The starting design is a 67-residue minibinder that lays two of its helices against a bacterial DNA base-flipping protein.

Target sequence: MSDATFPQRVWQIVAAIPEGCVTTYGEVAQLAGSPRAARQVGGVLKRLPEGSQLPWHRVVNRYGAISLTGPGLQRQRQALLAEGVMVSGDGVVDLARYRWRP

Starting binder sequence: SEEESNRKMREATEHMARNPYMSLDEFREYLRKRFPDLTPEERQELIDGFHMFQMLREMYERLRAAQ

This is the structural model for those sequences.
């Protein structure tokens, strides 16, 4: 039987997040079978190659906030706004409204 | 070889994200054209990933429809 590695499971879960939705690092970790590994999910997404088409911008922290700062925050915020997800100037998303929970 | 297998998995996963309504038959054709040298183990891993993608999407659609 084939077994996907933790990074591969993270990629598969993140790929499935629909446009217009977000989820959290913790939810991805839970779905990947390692519920305490939210920081490791962040590491997997940070190591994606430049130009990756994986929708990592749809992943925020447990407060609904973008974890990046400065220009990175603004790039992720703009990507979410383009998908119809409301994001405050500080980079916060209303999880009650936009959370993907499969 | 492990890094190569990871790259194939990542690329196929990105393809699924860009083509969320692709059928299994279409995905098999994509794999055959893009990765003609897949081992049976690699192919099964990619097919398992496709099924997980579909399952996650279907679970969301069912929960949304129940609201």
């Amino acid at each position: 039987m084939s077994d996907a590695t933790f990074p591969q499971r993270v990629w598969q879960i993140v790929a499935a997040i629909p446009e217009g939705c977000v989820t959290t690092y913790g939810e991805v970790a839970q779905l990947a079978g390692s519920p305490r590994a939210a920081r490791q999910v962040g590491g997997v997404l940070k190591r994606l190659p430049e130009g990756s088409q994986l929708p990592w911008h749809r992943v925020v922290n447990r407060y609904g906030a973008i974890s990046l700062t400065g220009p990175g925050l603004q790039r992720q915020r703009q990507a979410l706004l383009a998908e119809g997800v409301m994001v405050s100037g500080d980079g916060v998303v209303d999880l009650a409204r936009y959370r993907w929970r499969p | 070889s492990e890094e190569e297998s990871n790259r194939k998995m990542r690329e196929a996963t990105e393809h699924m994200a860009r083509n969320p309504y692709m059928s299994l038959d279409e995905f098999r054709e994509y794999l055959r054209k893009r990765f003609p040298d897949l081992t049976p183990e690699e192919r099964q891993e990619l097919i398992d990933g496709f099924h997980m993608f579909q399952m996650l999407r279907e679970m969301y659609e069912r929960l949304r429809a129940a609201q």

Binder helix 1 runs across the target's Gln8, Trp11, Gln12 and Ala15 and reaches the loop from Pro49 to Leu54. Helix 3 covers the target's Ile13, Ala16 and Pro18 and extends to Trp100 and Pro102 at its C-terminus. All structures and effects described here are computer predictions, and none has been confirmed by experiment. Each trial makes one mutation in the binder and is compared with the baseline, the best design up to that point.

Q: What does E14D do in helix 1?

A: The modelled interaction gets far weaker. The binder's Glu14 hydrogen-bonds to the target's Ser52 and lies against Ser52, Gln53 and Leu54, whereas with Asp14 the binder cannot be placed reliably. Aspartate has the same charge but is one carbon shorter, which suggests that reaching this loop matters.

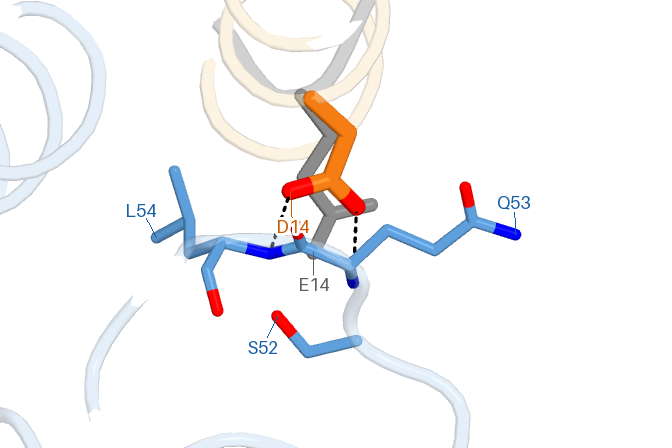
E14D beside the target's Ser52, Gln53 and Leu54, with the old side chain in gray, the new one in orange and target residues in blue. Throughout, dashed lines are the polar contacts of just the one model drawn; some don't hold up in repeat predictions, and the text doesn't count them.

Q: How does E45Q, in helix 3, fare?

A: Predicted binding stays about the same. Glu45 only grazes the target's Asp3. Glutamine forms a hydrogen bond to that residue's backbone, while the binder's Met9 loses its contact with the target's Trp11. The exchange brings no net benefit, and Glu45 stays.

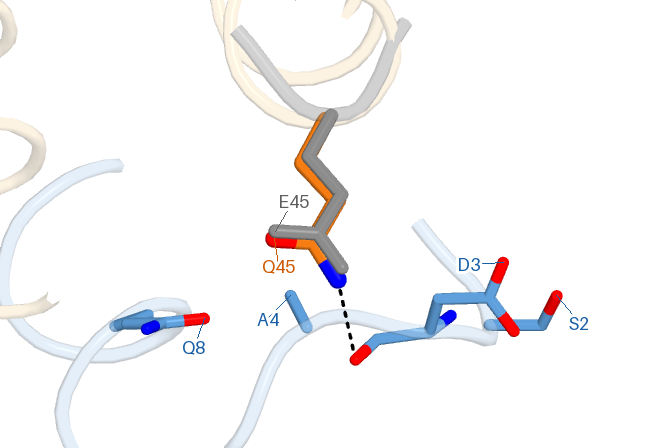
E45Q near the target's Ser2, Asp3, Ala4 and Gln8.

Q: What follows from N6V, early in helix 1?

A: A far weaker modelled interaction results. Asn6 hydrogen-bonds to the target's Gln8 and rests against Trp11, but the valine variant has no dependable predicted arrangement. Valine cannot make that bond, and its short, β-branched side chain is less suited to a helix; either could contribute.

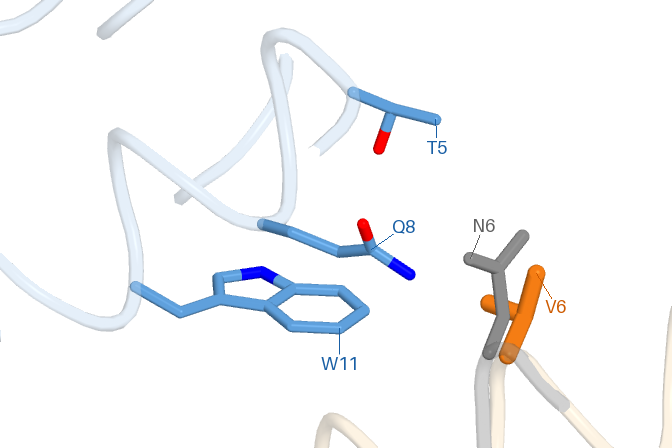
N6V with the target's Thr5, Gln8 and Trp11.

Q: What happens with R57M in helix 3?

A: It greatly weakens the modelled interaction. Arg57 donates a hydrogen bond to the backbone of the target's Ala16 and lies over Ala16 and Pro18. With methionine, the binder's placement becomes uncertain. A long, flexible side chain is apparently insufficient here without arginine's charged, hydrogen-bonding tip.

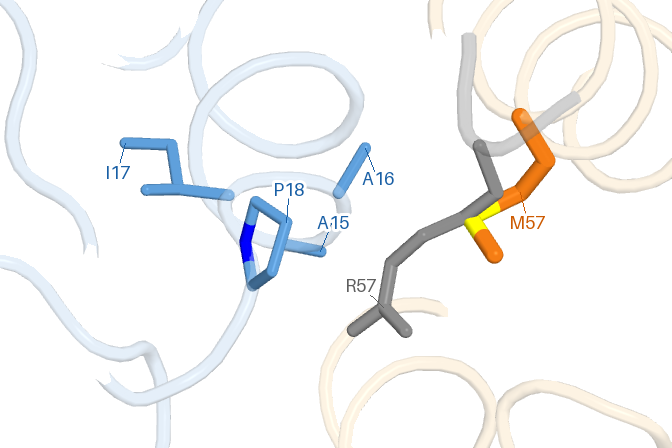
R57M next to the target's Ala15, Ala16, Ile17 and Pro18.

Q: What is the effect of R10Q in helix 1?

A: The modelled interaction becomes much weaker. Arg10 lies against the target's Trp11 and Pro49, and no trustworthy complex is predicted with Gln10. Arginine probably serves here through its hydrocarbon stem, while glutamine would bring a polar amide closer to those nonpolar rings.

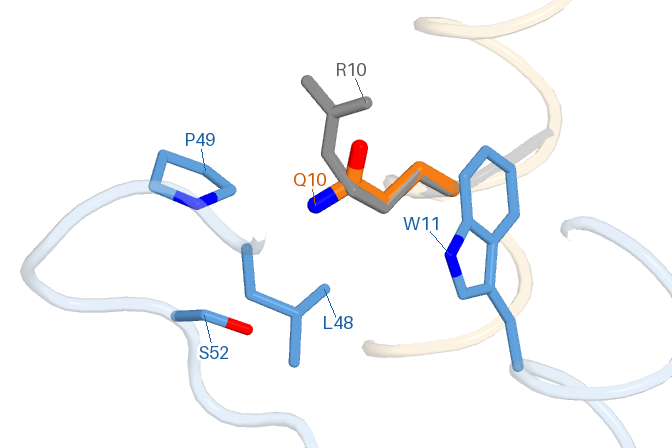
R10Q among the target's Trp11, Leu48, Pro49 and Ser52.

Q: And R10L, at the same position?

A: The modelled interaction gets stronger. Leu10 keeps the contacts with the target's Trp11 and Pro49 and adds Leu48, although the binder's Met9 loses touch with Trp11. These three target residues form a hydrophobic patch, which likely suits leucine better than arginine or glutamine. R10L enters the baseline.

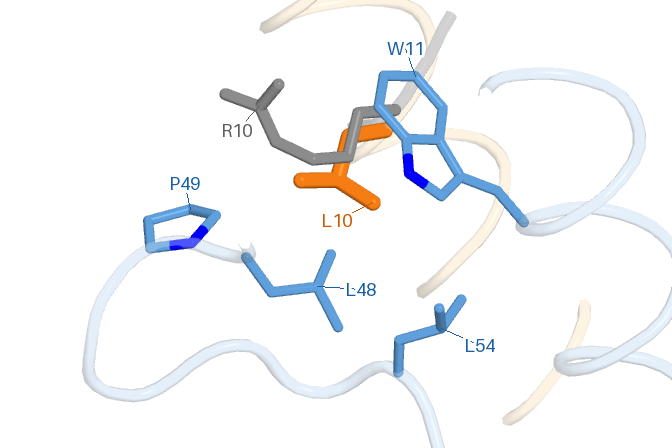
R10L among the target's Trp11, Leu48, Pro49 and Leu54.

Q: What does M59R do in helix 3?

A: It strengthens the modelled interaction. In this baseline Met59 has no consistent contact with the target, whereas Arg59 rests against the target's Pro102 and hydrogen-bonds to its backbone. Pro102 ends the chain shown, so its terminal carboxylate may also favor a positive neighbor. M59R is carried forward.

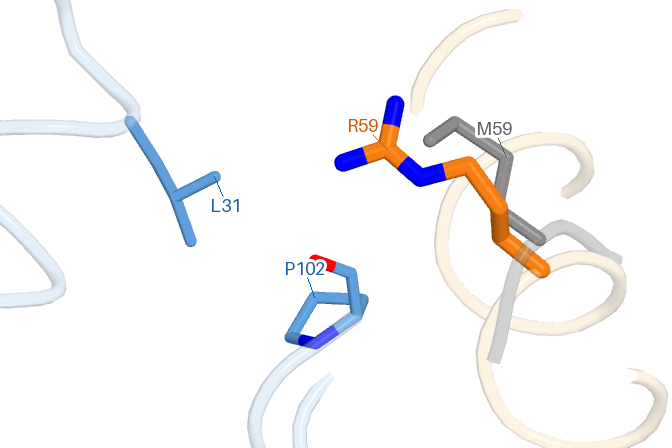
M59R with the target's Leu31 and Pro102.

Q: How does N6M compare with the baseline?

A: The modelled interaction is essentially unchanged. Met6 gives up the hydrogen bond to the target's Gln8 but lies along Pro7, Gln8 and Trp11. Broader nonpolar contact seems to compensate, so valine's trouble was probably its shape or reach as well as the missing bond. Asn6 is retained.

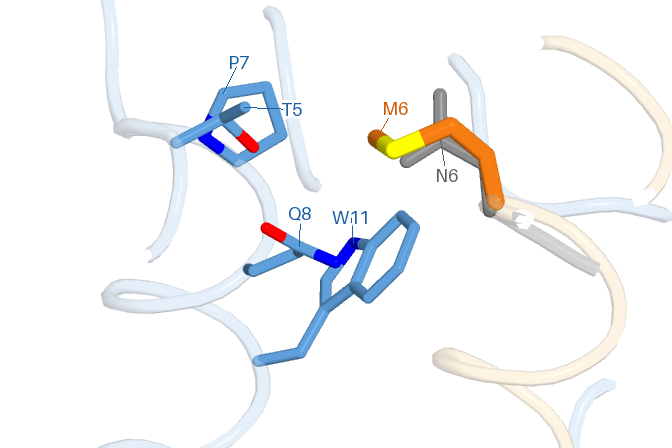
N6M beside the target's Thr5, Pro7, Gln8 and Trp11.

Q: What comes of M52F in helix 3?

A: The result is a stronger modelled interaction. Met52 touches only the target's Ile13, while Phe52 spans Arg9, Gln12 and Ile13. The broad ring plausibly covers more of this helix face, including the carbon stems of its polar side chains. M52F joins the baseline.

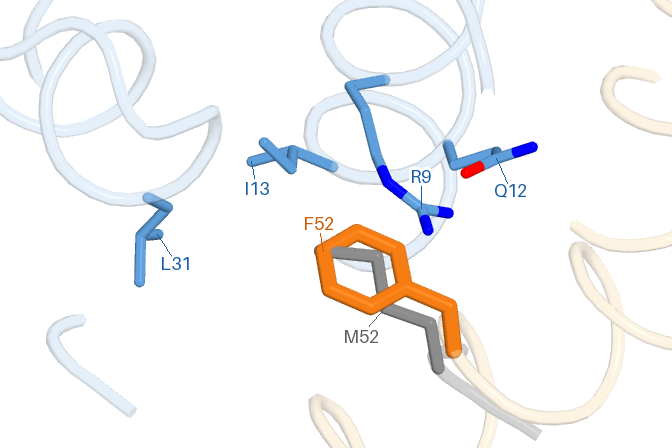
M52F with the target's Arg9, Gln12, Ile13 and Leu31.

Q: What does F52S do at that site?

A: The modelled interaction weakens. Where phenylalanine meets the target's Arg9, Gln12 and Ile13, serine merely brushes Gln12. A small polar side chain presumably leaves this surface uncovered.

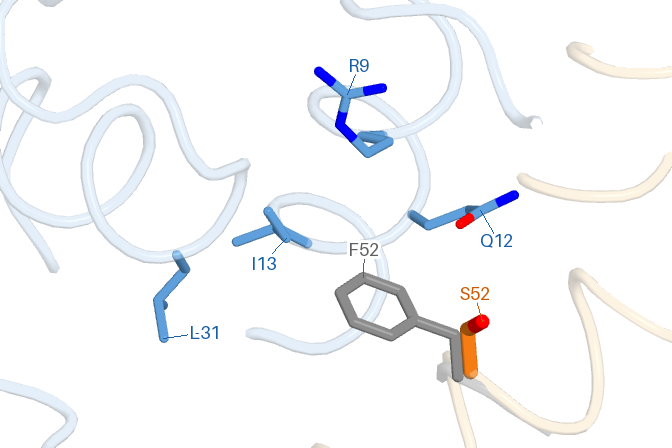
F52S with the target's Arg9, Gln12, Ile13 and Leu31.

Q: What about F52V?

A: Again the modelled interaction is weaker. Valine is hydrophobic, yet it too loses the target's Arg9 and Ile13 and hardly reaches Gln12. Taken with serine, this suggests the position needs size and reach beyond simple nonpolar character. Phe52 stays.

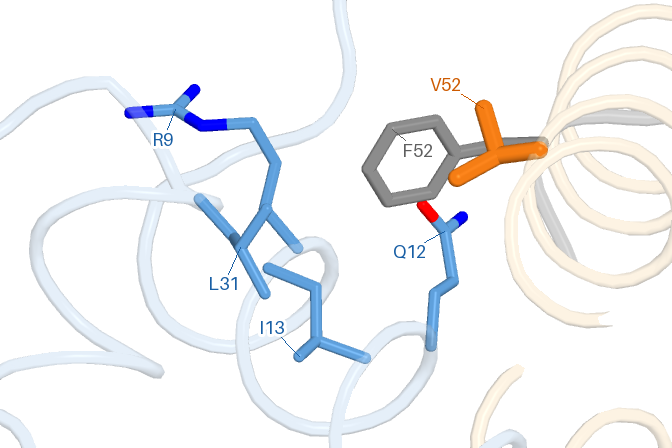
F52V with the target's Arg9, Gln12, Ile13 and Leu31.

Q: Back in helix 1, how does E14L fare?

A: It makes the modelled interaction far weaker. In the current baseline, Glu14 hydrogen-bonds to both the target's Ser52 and the backbone of Gln53. Leucine still touches Gln53 and Leu54 but can form neither bond. Elsewhere, the binder's Asn6 loses its bond to the target's Gln8, and its Arg18 and Arg57 no longer rest on the target's Gln53 and Ala16, respectively. A polar anchor on this loop may help seat the whole binder.

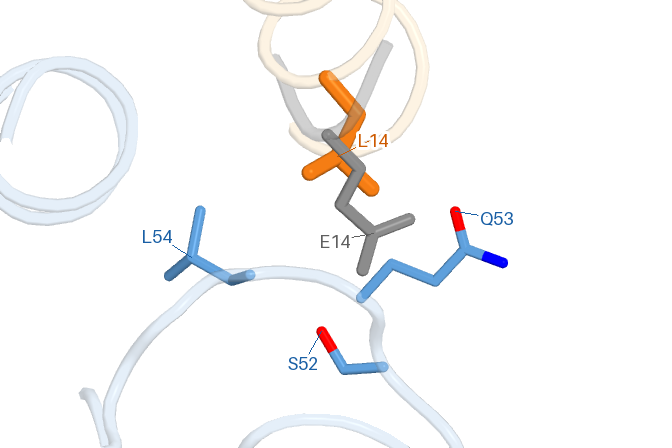
E14L beside the target's Ser52, Gln53 and Leu54.

Q: What happens with L63W, near the end of helix 3?

A: There is little change in predicted binding. Leu63 rests on the target's Pro102, whereas tryptophan only skims Arg101. At this edge of the interface, the larger ring appears to find no pocket to fill. The baseline keeps Leu63.

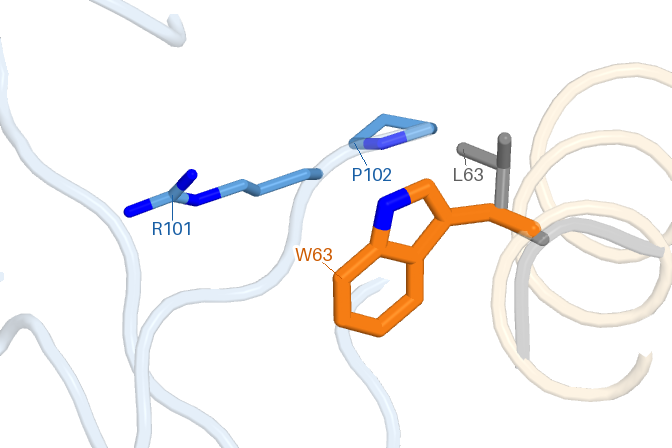
L63W near the target's Arg101 and Pro102.

Q: What is the effect of E14Q?

A: The modelled interaction holds about level. Gln14 loses the bond to the target's Ser52 but keeps the one to the Gln53 backbone, along with contact with Gln53 and Leu54. The binder's Asp48 also gains a hydrogen bond to the target's Ser2. Set beside aspartate and leucine, this implies that length and hydrogen bonding matter more than negative charge. Glu14 remains.

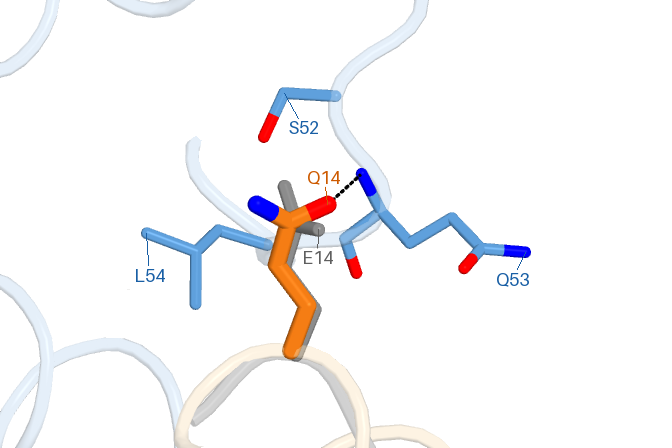
E14Q beside the target's Ser52, Gln53 and Leu54.

Q: What does Y60I do in helix 3?

A: The modelled interaction weakens sharply. Tyr60 bridges the target's Pro18 and Cys21 on one side and Trp100 and Pro102 on the other, and isoleucine reaches only the latter pair. The binder's Phe53 moves from the target's Ala15 to Gln12, and the backbone at binder Glu45 and Gly49 gains hydrogen bonds to the target's Gln8 and Gln12. In helix 1, Asn6 loses its bond to the target's Gln8, and Arg18 its contact with Gln53. The binder seems to shift without the aromatic bridge, and the new bonds do not make up for it.

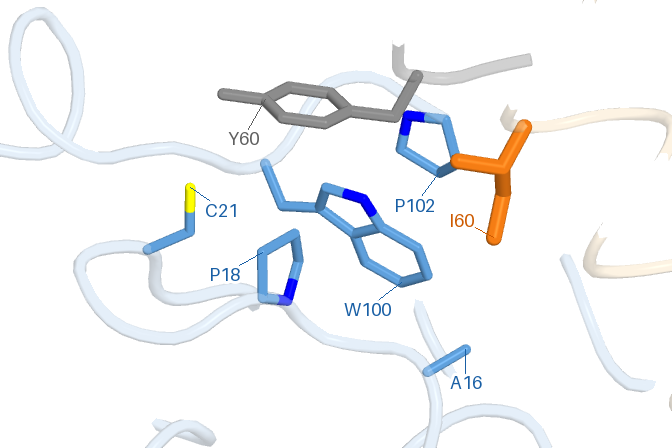
Y60I among the target's Ala16, Pro18, Cys21, Trp100 and Pro102.

Q: How does T13L, in the middle of helix 1, compare?

A: Predicted binding is much as before. Thr13 lies against the target's Trp11 and Gln12, and leucine keeps both while adding Ala15. The contacts do not explain why the addition brings no gain. Thr13 is kept.

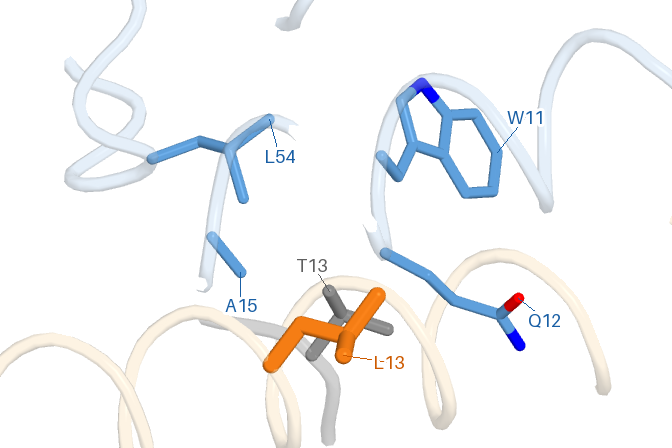
T13L with the target's Trp11, Gln12, Ala15 and Leu54.

Q: What follows from R18T, further along helix 1?

A: It leaves the modelled interaction about where it was. Arginine and threonine both touch the target's Gln53, so neither length nor positive charge seems essential here. The mutation is not carried forward.

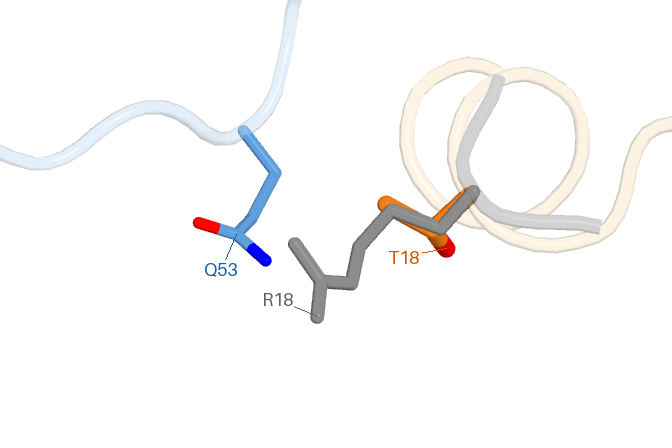
R18T next to the target's Gln53.

Q: What happens with E14F?

A: The modelled interaction gets far weaker. Phenylalanine touches only the target's Gln53, giving up Leu54 and both of glutamate's hydrogen bonds to the loop. The binder's Asn6 also loses its bond to the target's Gln8, and its Arg18 and Leu56 part from the target's Gln53 and Trp100, respectively. As with leucine, nonpolar bulk appears unable to replace the polar anchor.

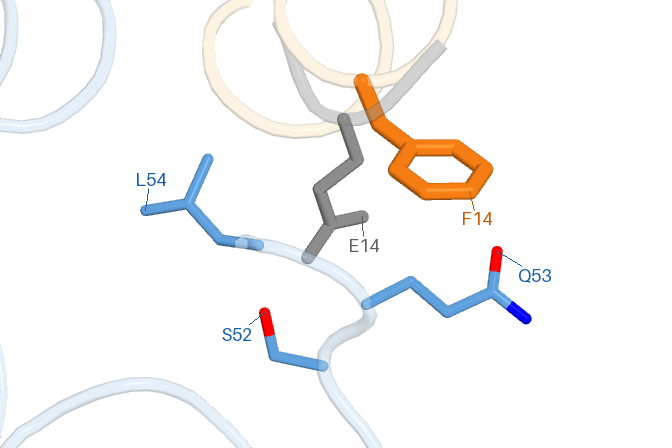
E14F beside the target's Ser52, Gln53 and Leu54.

The best design overall is R10L/M52F/M59R. Its modelled interaction is far stronger than that of the starting design, and its interface is predicted with confidence.

Final binder sequence: SEEESNRKMLEATEHMARNPYMSLDEFREYLRKRFPDLTPEERQELIDGFHFFQMLRERYERLRAAQ

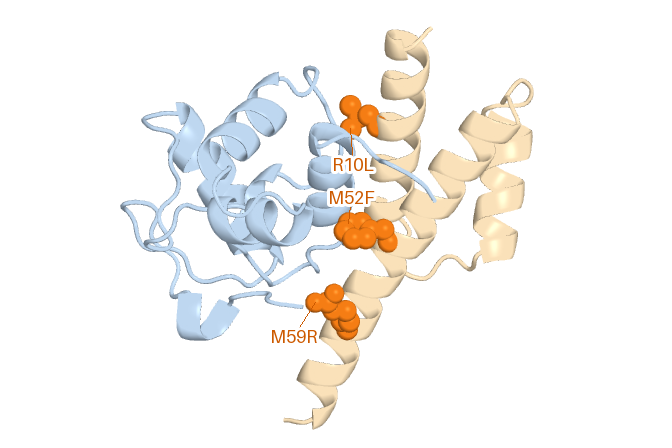
The whole final complex, with the target in pale blue, the binder in pale orange and the side chains of R10L/M52F/M59R as orange spheres.

On binder helix 1, the predictions favor a hydrophobic side chain such as leucine at position 10, against the target's Trp11, Leu48 and Pro49. They also favor glutamate or glutamine at 14, long enough to hydrogen-bond to the target loop around Gln53. On helix 3 they favor aromatic rings, with Phe52 over the target's Arg9, Gln12 and Ile13, and Tyr60 spanning from the target's Pro18 and Cys21 to Trp100 and Pro102. Arginine is preferred to methionine at both 57 and 59, beside the target's Ala16 and Pro102, although only Arg59 makes a hydrogen bond in the final complex.

Binder position 6 accepts asparagine or methionine, and positions 13, 18, 45 and 63 each tolerate the one alternative tried, without gain. The predictions argue against valine at 6, glutamine at 10, shortened or nonpolar side chains at 14, small residues at 52, and isoleucine in place of the ring at 60.